# Shaping a nanobody against a Bacillales phage tail protein

The target is a phage tail protein from Bacillales, possibly a single domain of it: MKETFLVKHAVGGRAFIDTGKHPVPYTWEQQGEQWLFSVQMDQPEQIAELLKWKDELNVFVFQEFENEPTRKLWFYVSGDGVQFTEDKGELTIVATSNITYIPDQFSAQ

The starting nanobody, numbered sequentially rather than by an antibody scheme: QVQLQESGGGLVQAGDSLRLSCAASGRTDSIYAMGWFRQAPGKEREFVAGIFWDSGWTHYADFVKGRFTISRDNVKNTVYLQMNSLKPEDTAVYYCAAKTQVGSINPEENYDYWGQGTQVTVSS

Folding the sequences together gives this model.
Amino acid sequence: MKETFLVKHAVGGRAFIDTGKHPVPYTWEQQGEQWLFSVQMDQPEQIAELLKWKDELNVFVFQEFENEPTRKLWFYVSGDGVQFTEDKGELTIVATSNITYIPDQFSAQ
Amino acid sequence: QVQLQESGGGLVQAGDSLRLSCAASGRTDSIYAMGWFRQAPGKEREFVAGIFWDSGWTHYADFVKGRFTISRDNVKNTVYLQMNSLKPEDTAVYYCAAKTQVGSINPEENYDYWGQGTQVTVSS
Repeated sequence: MKETFLVKHAVGGRAFIDTGKHPVPYTWEQQGEQWLFSVQMDQPEQIAELLKWKDELNVFVFQEFENEPTRKLWFYVSGDGVQFTEDKGELTIVATSNITYIPDQFSAQ
Repeated sequence: QVQLQESGGGLVQAGDSLRLSCAASGRTDSIYAMGWFRQAPGKEREFVAGIFWDSGWTHYADFVKGRFTISRDNVKNTVYLQMNSLKPEDTAVYYCAAKTQVGSINPEENYDYWGQGTQVTVSS
């Protein structure tokens, strides 16, 4: 399975993180009824720009399978769940819900 | 194109330490990350620890709780799992895995190449 992680500005669609174009280390997992993302970031200007717009973020995970439709997950996040820890170089994002979309059911892919 | 060979498994007593090794060969320049997984009898295979190859950034499953340490040797193309304070519930087959595509390191579905596994048995 190939996976792409995206953090985009909700209004203009600008990507702050797009692992399809510029890989960065990340993890994500469900913890109870929430989803926790952890991302290694070390570029101060990129981090500052993401945090400036943290209340207006769209977070996506695309999962591409060999013989199955691409799964697209859209995560609901709020700015309160977006934190950067400088001594760890780590961005954390907490999502409270998601919508899963499978394009073949809508002929959109 | 990437071959993985685990070693270091065995039978130990609770509280003991054990070090697993996984040597990668073939197209090792394509490795993005490596991980350790384990499968206990009657359970599904689960993530233990992962390391991103270039950055050295590591991630651990919650049950590890600082007892295990993943590390790498880029010269030998080898990843290690140092397991300390072993418990009977750590008994499992441990698998080394490599991923060559960008993605998170926890899901086993993200890994392209797998070793044959090495048995770790912890007796009380």

All structures here are computed, and every effect on binding is a judgement drawn from those predictions rather than a measurement.

## The binding loops around target P25 and Y26

What happens when the binder's CDR1 takes Y32V?

The result is a predicted loss. Binder Y32 only grazes target P23, V24 and P25, yet with valine there the nanobody has no reliable modelled placement. A short, branched side chain probably cannot reach this target loop as an aromatic ring does. The starting design remains the parent sequence, the best so far and the basis for the next round.

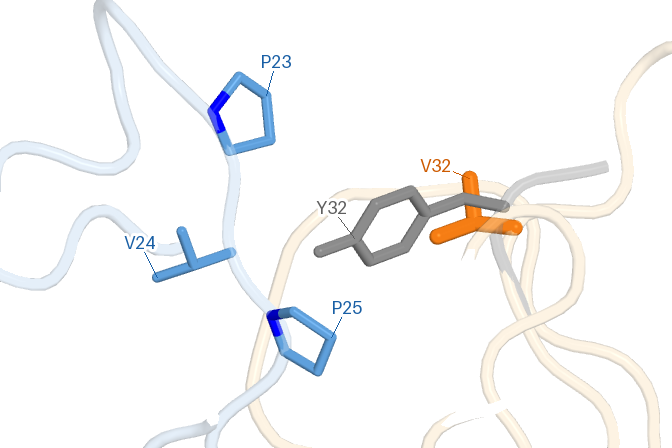
Binder substitution Y32V beside target P23, V24 and P25, with the old side chain gray, the new one orange and target residues blue. Throughout, dashed lines are the polar contacts of just the one model drawn; the text goes by what most predictions agree on, which may be fewer bonds.

How does the binder respond to W57K in CDR2?

The modelled interface deteriorates, and W57 stays. The tryptophan lies across target P25, Y26, S38, V39 and Q40, whereas the lysine variant cannot be placed with confidence. Lysine is long but also narrow, flexible and charged, so it likely makes a poor replacement for a broad, flat ring.

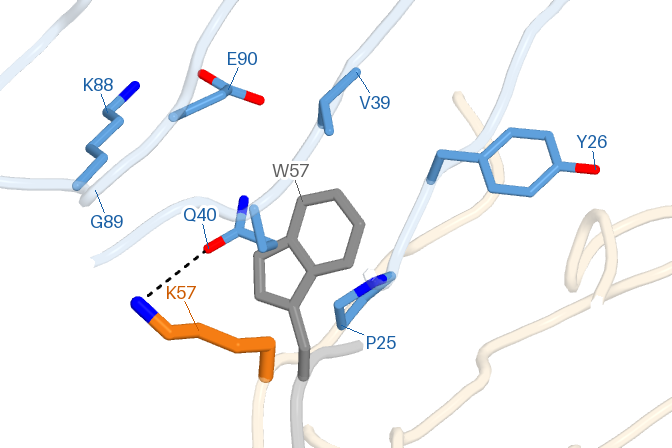
Binder W57K, with target P25, Y26, V39, Q40 and E90.

What follows from G103R+S104Y in CDR3?

This pair brings a predicted loss and is dropped. In the parent sequence, binder G103 brushes target E3 and Y26, while binder S104 hydrogen-bonds to both through its backbone and rests against the Y26 ring. The variant has no trustworthy pose. Large side chains may crowd a stretch where the backbone comes close to the target, though this round cannot divide the blame.

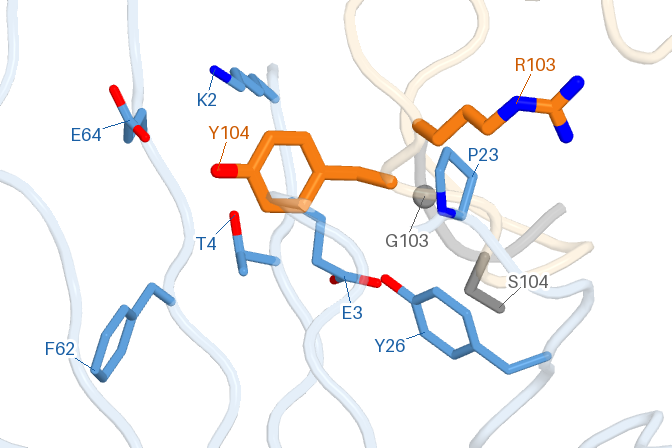
Binder G103R+S104Y overlaid on the parent's pose, near target K2, E3, P23 and Y26.

## The target's N-terminus and the strand from Y26 to E29

What does N110A, farther along CDR3, do?

It gives a predicted gain and enters the parent sequence. Binder N110 makes only glancing contact with target M1 and E3, and alanine keeps just the light touch on M1. The new interactions appear elsewhere: binder Q101 hydrogen-bonds to the backbone of target M1, and binder S104 adds a hydrogen bond to target E3. Trimming a polar side chain with no firm partner on the target may let the loop settle better against the N-terminus.

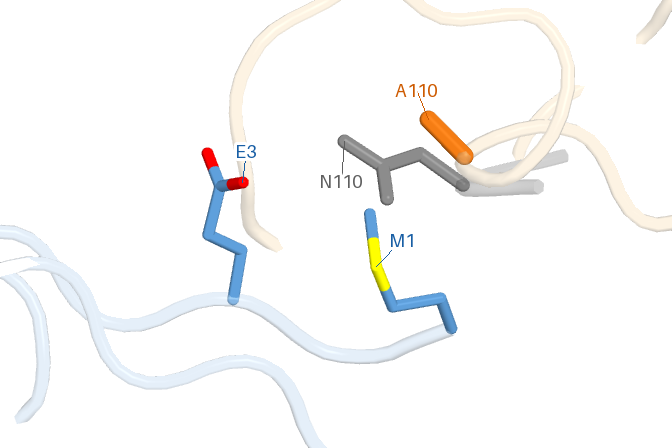
Binder N110A next to target M1 and E3.

How does W57N+S104V, spanning CDR2 and CDR3, compare with this parent sequence?

The predicted loss is large, and neither substitution is kept. Asparagine offers far less surface than binder W57 to the target patch of P25, Y26 and S38 to Q40. Valine removes the hydroxyl of binder S104, a hydrogen-bond partner of target E3, and adds a branch next to the backbone. Either change could explain why no dependable complex emerges.

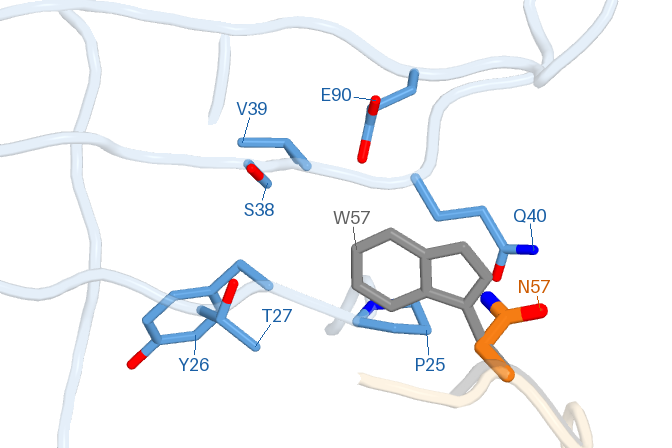
Binder W57N overlaid on the parent's pose, with target P25, Y26, S38, V39 and Q40.

What is the effect of V102I+N106D in CDR3?

The modelled interface deteriorates sharply, so the parent sequence stands. Binder V102 sits against target P23 and shares a backbone hydrogen bond with target E3. Binder N106 hydrogen-bonds to target E29 and to the backbone of target W28. The variant's placement is uncertain. Aspartate lacks the amide's hydrogen-bond donor and would bring a negative charge toward E29, which makes it a plausible cause, but the extra bulk of isoleucine cannot be excluded.

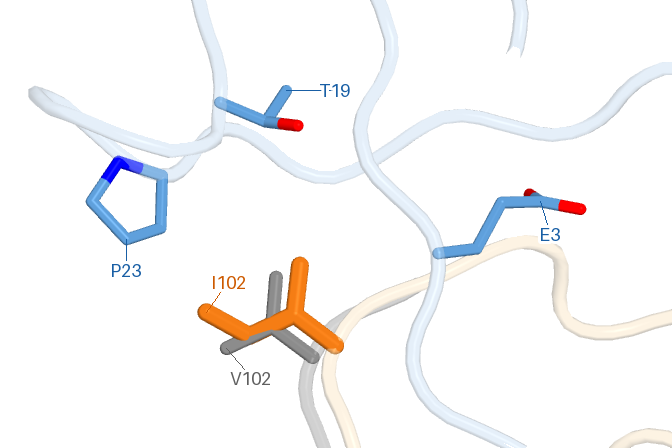
Binder V102I overlaid on the parent's pose, near target E3, T19 and P23.

What does S104Y do on its own?

Alone, it causes a large predicted loss and is discarded. Serine at binder position 104 nestles against target Y26 and hydrogen-bonds to it and to target E3, while tyrosine leaves no convincing docked arrangement. The ring is probably too large to fit while the backbone holds those bonds.

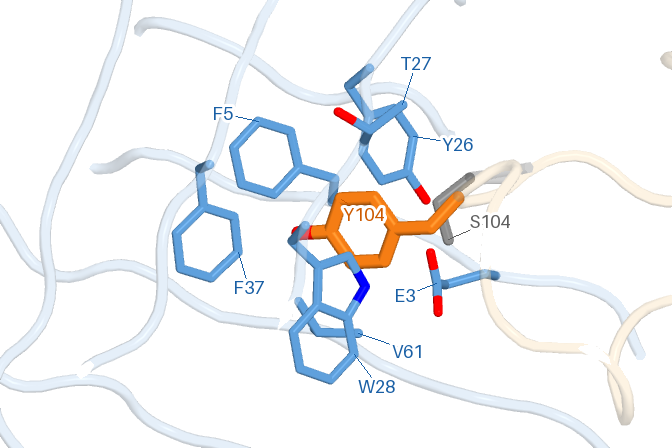
Binder S104Y overlaid on the parent's pose, among target E3, F5, Y26, T27 and W28.

And what does S104N do at the same position?

The modelled interface improves, and N104 joins A110 in the parent sequence. Asparagine keeps the backbone hydrogen bonds to target E3 and Y26. It gives up serine's additional bond to E3 and its packing against Y26, but lies along target T27 and W28 and hydrogen-bonds to the W28 backbone. A compact amide seems to have the right reach for this strand.

Nearby, binder F52 picks up target T27 and binder W57 picks up target E90. The gain comes despite lost hydrogen bonds from binder Q101 to target M1 and from binder N106 to target E29.

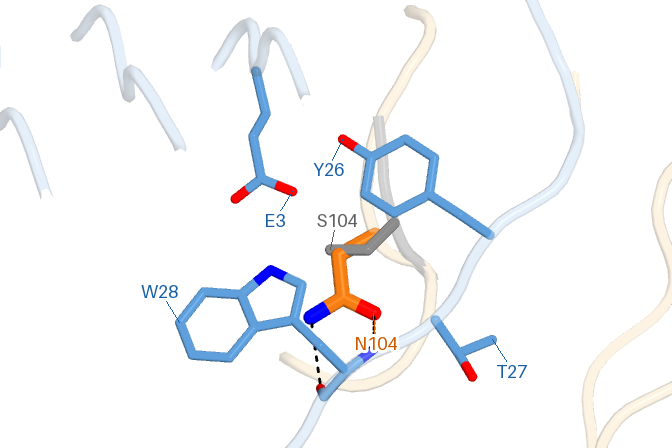
Binder S104N with target E3, Y26, T27 and W28.

How does CDR3 fare with G103P+N104I?

A large predicted loss follows, and the pair is set aside. Isoleucine has no side-chain group to replace the hydrogen bond from binder N104 to the target W28 backbone. Proline restricts the binder backbone where glycine passes target E3 and Y26. Both could disturb the loop, and without a reliable pose their effects remain conjecture.

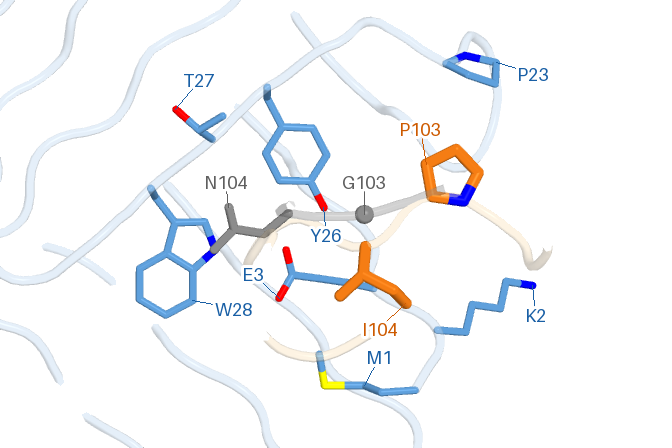
Binder G103P+N104I overlaid on the parent's pose, beside target E3, Y26, T27 and W28.

## CDR1 and the target loop from P23 to P25

What comes of Y32W+E108A, in CDR1 and CDR3?

Together they yield a predicted gain, and both pass into the parent sequence. Binder Y32 only skims target V24 and P25, whereas W32 packs against target P23 and V24. Binder position 108 has no lasting target contact as either glutamate or alanine, and binder W57 loses its packing with target Y26. A larger ring meeting nonpolar side chains is an appealing explanation, but an indirect contribution from E108A remains possible.

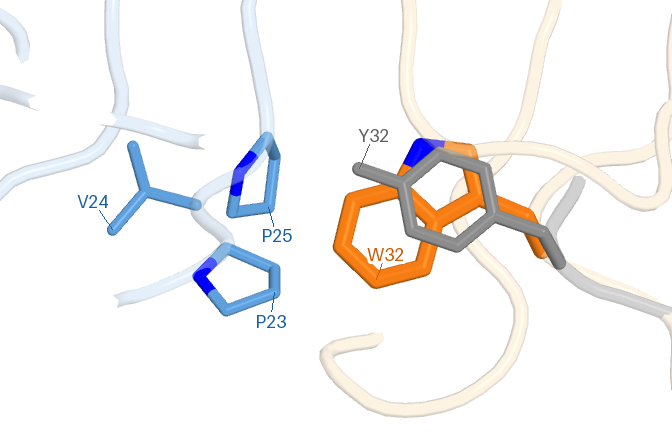
Binder Y32W beside target P23, V24 and P25.

What happens if that position then takes W32Q?

The modelled interface deteriorates, so W32 is retained. Glutamine gives up the packing against target P23 and V24 and finds no stable contact of its own. Binder V102 now meets target V24 and P25, and binder G103 forms a backbone hydrogen bond with target Y26. However, binder F52 loses target Y26 and T27, and binder N104 loses its backbone bond to target E3. With the earlier valine result, this suggests that a large aromatic residue here helps to seat the other loops.

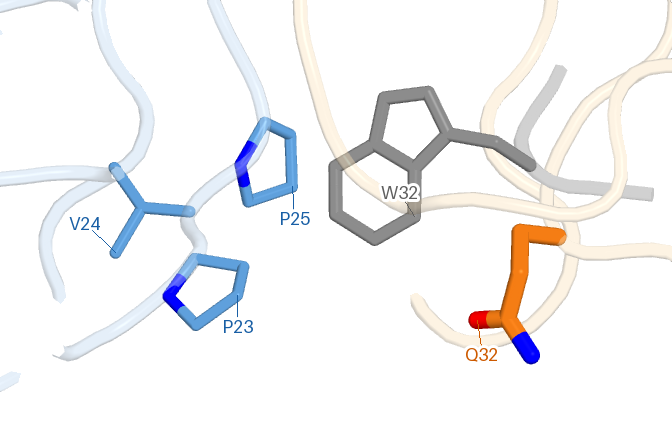
Binder W32Q with target P23, V24 and P25.

## CDR2 and CDR3 across the target's strands

How does the design respond to S55R+I105R?

It suffers a large predicted loss, and the parent sequence is unchanged. Binder S55 hydrogen-bonds to target Q40, and binder I105 leans on target T27. With arginines in their place, the nanobody has no well-defined position on the target. Long, charged side chains may suit these close contacts poorly, although neither is tested alone.

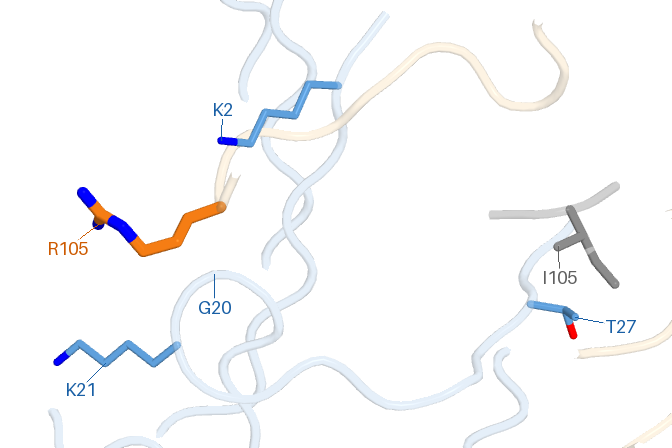
Binder I105R overlaid on the parent's pose, with target K2, G20, K21 and T27.

What does G103K do, given that target E3 lies nearby?

The modelled interface deteriorates badly, and glycine stays. Binder G103 has only faint contact with target E3 and Y26, so lysine might seem free to add a salt bridge, yet the variant yields no credible pose. Glycine probably matters for its small size or for the backbone angles it allows. Sparse contacts do not make a position free to change.

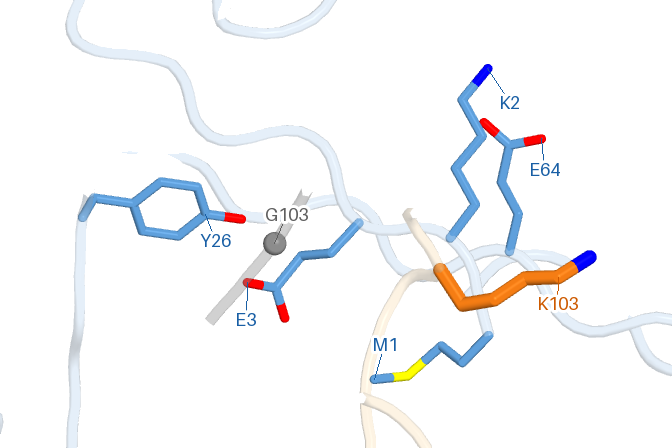
Binder G103K overlaid on the parent's pose, near target K2, E3, Y26 and E64.

What results from W32V+I105Y, in CDR1 and CDR3?

This round ends in a large predicted loss, with nothing carried forward. Valine removes the binder ring that covers target P23 and V24, and tyrosine puts a bigger side chain where binder I105 meets target T27. The variant cannot be docked reliably. Valine at position 32 is already unfavorable in the first round, so this result says little about I105Y itself.

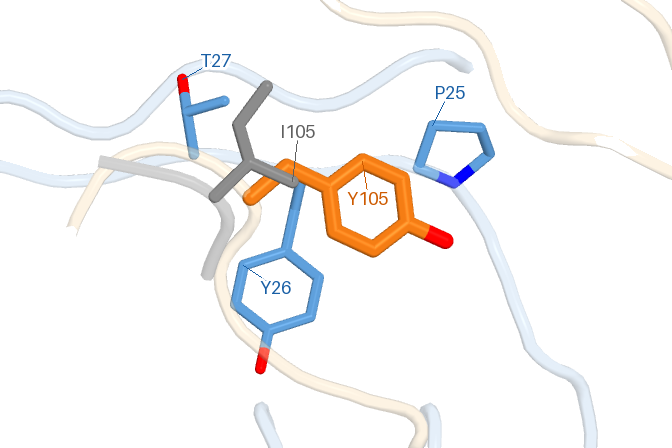
Binder I105Y beside target P25, Y26 and T27.

How does Q101D+G103P affect CDR3?

The predicted loss is large, and both substitutions are dropped. Binder Q101 lightly touches target M1 and K2, as binder G103 does target E3 and Y26. Aspartate could in principle pair with K2, but there is no dependable pose to show it. Proline again accompanies a loss, which fits a need for glycine at position 103 without clearing Q101D.

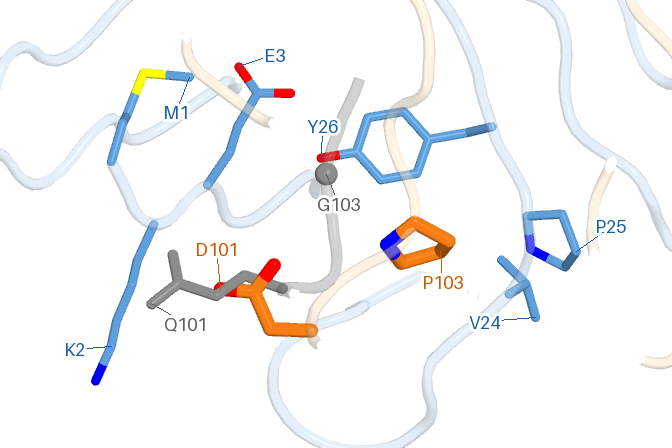
Binder Q101D+G103P with target M1, K2, E3 and Y26.

What about P107H, also in CDR3?

Histidine brings a predicted loss, so proline remains. Binder P107 has no persistent contact with the target, and H107 merely grazes target W28. The contacts do not explain the result, though proline's rigidity may help shape the loop.

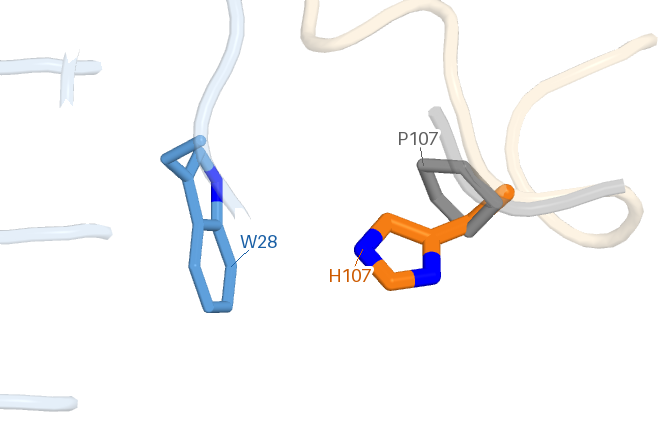
Binder P107H near target W28.

What is the consequence of F52G in CDR2?

The modelled interface deteriorates severely, and F52 is kept. Its ring spans target P25, Y26 and T27, and the glycine variant has no secure placement. Removing the side chain likely leaves a gap in the middle of the interface and may also loosen CDR2.

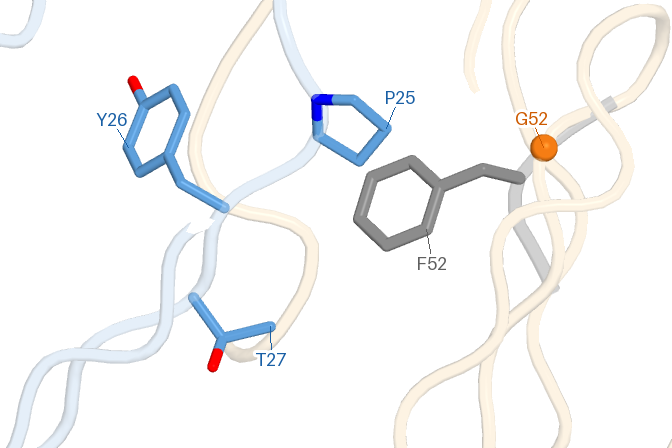
Binder F52G with target P25, Y26 and T27.

How does W57F+G103S compare with the parent sequence?

It shows a large predicted loss and is not adopted. Binder W57 covers target P25, S38, V39, Q40 and E90, but phenylalanine holds only Q40, and binder S55 loses its hydrogen bond to that residue. Binder S103 just brushes target M1, E3 and Y26. New hydrogen bonds, from binder V102 to the target E3 backbone and from binder N106 to target E29, do not compensate. The shrunken footprint suggests that ring size matters, though the loss of glycine may contribute too.

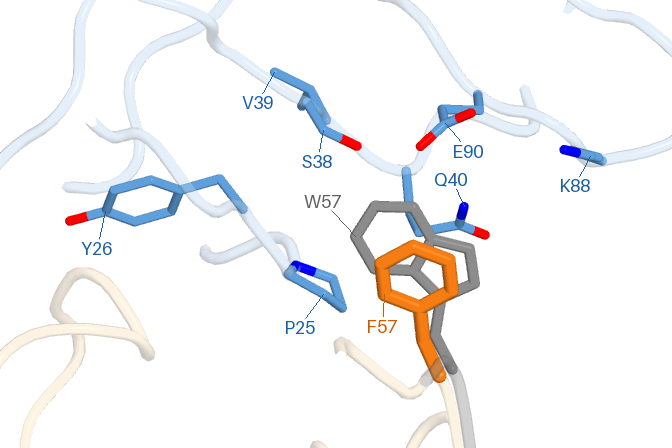
Binder W57F among target P25, S38, V39, Q40 and E90.

What happens with S55N+N104S, which exchanges serine and asparagine between CDR2 and CDR3?

The exchange produces a large predicted loss, leaving the parent sequence in place. Binder N55 only skims target P25 and Q40, without serine's hydrogen bond to Q40. Binder S104 keeps the backbone bonds to target E3 and Y26 and rests against Y26, but gives up asparagine's contacts with target T27 and W28. Binder W57 regains target Y26, while hydrogen bonds vanish between binder D62 and target Q31 and between binder N106 and the target W28 backbone. Each site appears to need a polar side chain of a particular length, though their shares of the loss are unknown.

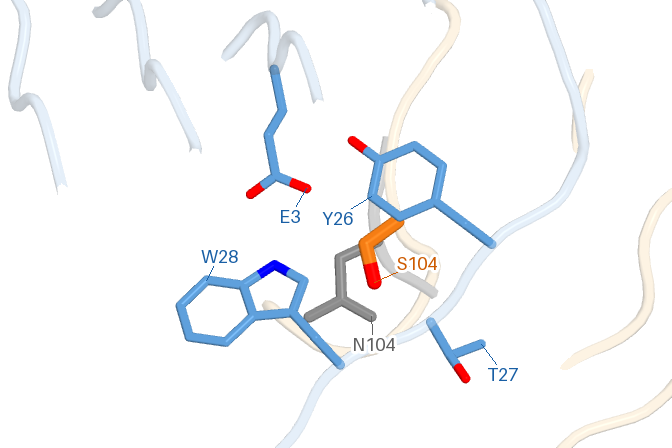
Binder N104S beside target E3, Y26, T27 and W28.

## The interface as a whole

The best design overall carries Y32W+S104N+E108A+N110A: QVQLQESGGGLVQAGDSLRLSCAASGRTDSIWAMGWFRQAPGKEREFVAGIFWDSGWTHYADFVKGRFTISRDNVKNTVYLQMNSLKPEDTAVYYCAAKTQVGNINPAEAYDYWGQGTQVTVSS

It represents a large predicted gain over the starting nanobody, and its interface is modelled with moderate confidence.

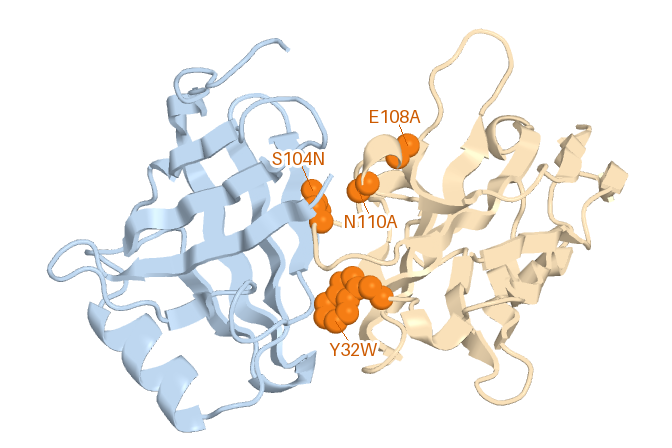
The whole final complex, with the target pale blue, the binder pale orange and side chains that differ from the start as orange spheres.

The predictions favor a binder that covers the target stretch from P23 to T27 with aromatic rings. Binder W32 takes target P23 and V24, binder F52 takes target P25 to T27, and binder W57 reaches from target P25 to S38, V39, Q40 and E90. Further packing comes from binder V102 against target P23 and from binder H59 and I105 against target T27.

They also favor compact polar side chains along the target's strands. Binder N104 and N106 hydrogen-bond to the target W28 backbone, binder S55 to target Q40, and binder D62 to target Q31. In CDR3, the preferred design keeps G103 and P107 and has alanine at position 110, while A108 comes along with no separate evidence of benefit.

The clearest things to avoid are stripping the rings from binder positions 32, 52 or 57, putting a bulky ring at 104, and replacing G103 or P107. Arginines at binder positions 55 and 105 and aspartate at 101 or 106 also accompany predicted losses, though only as parts of paired substitutions.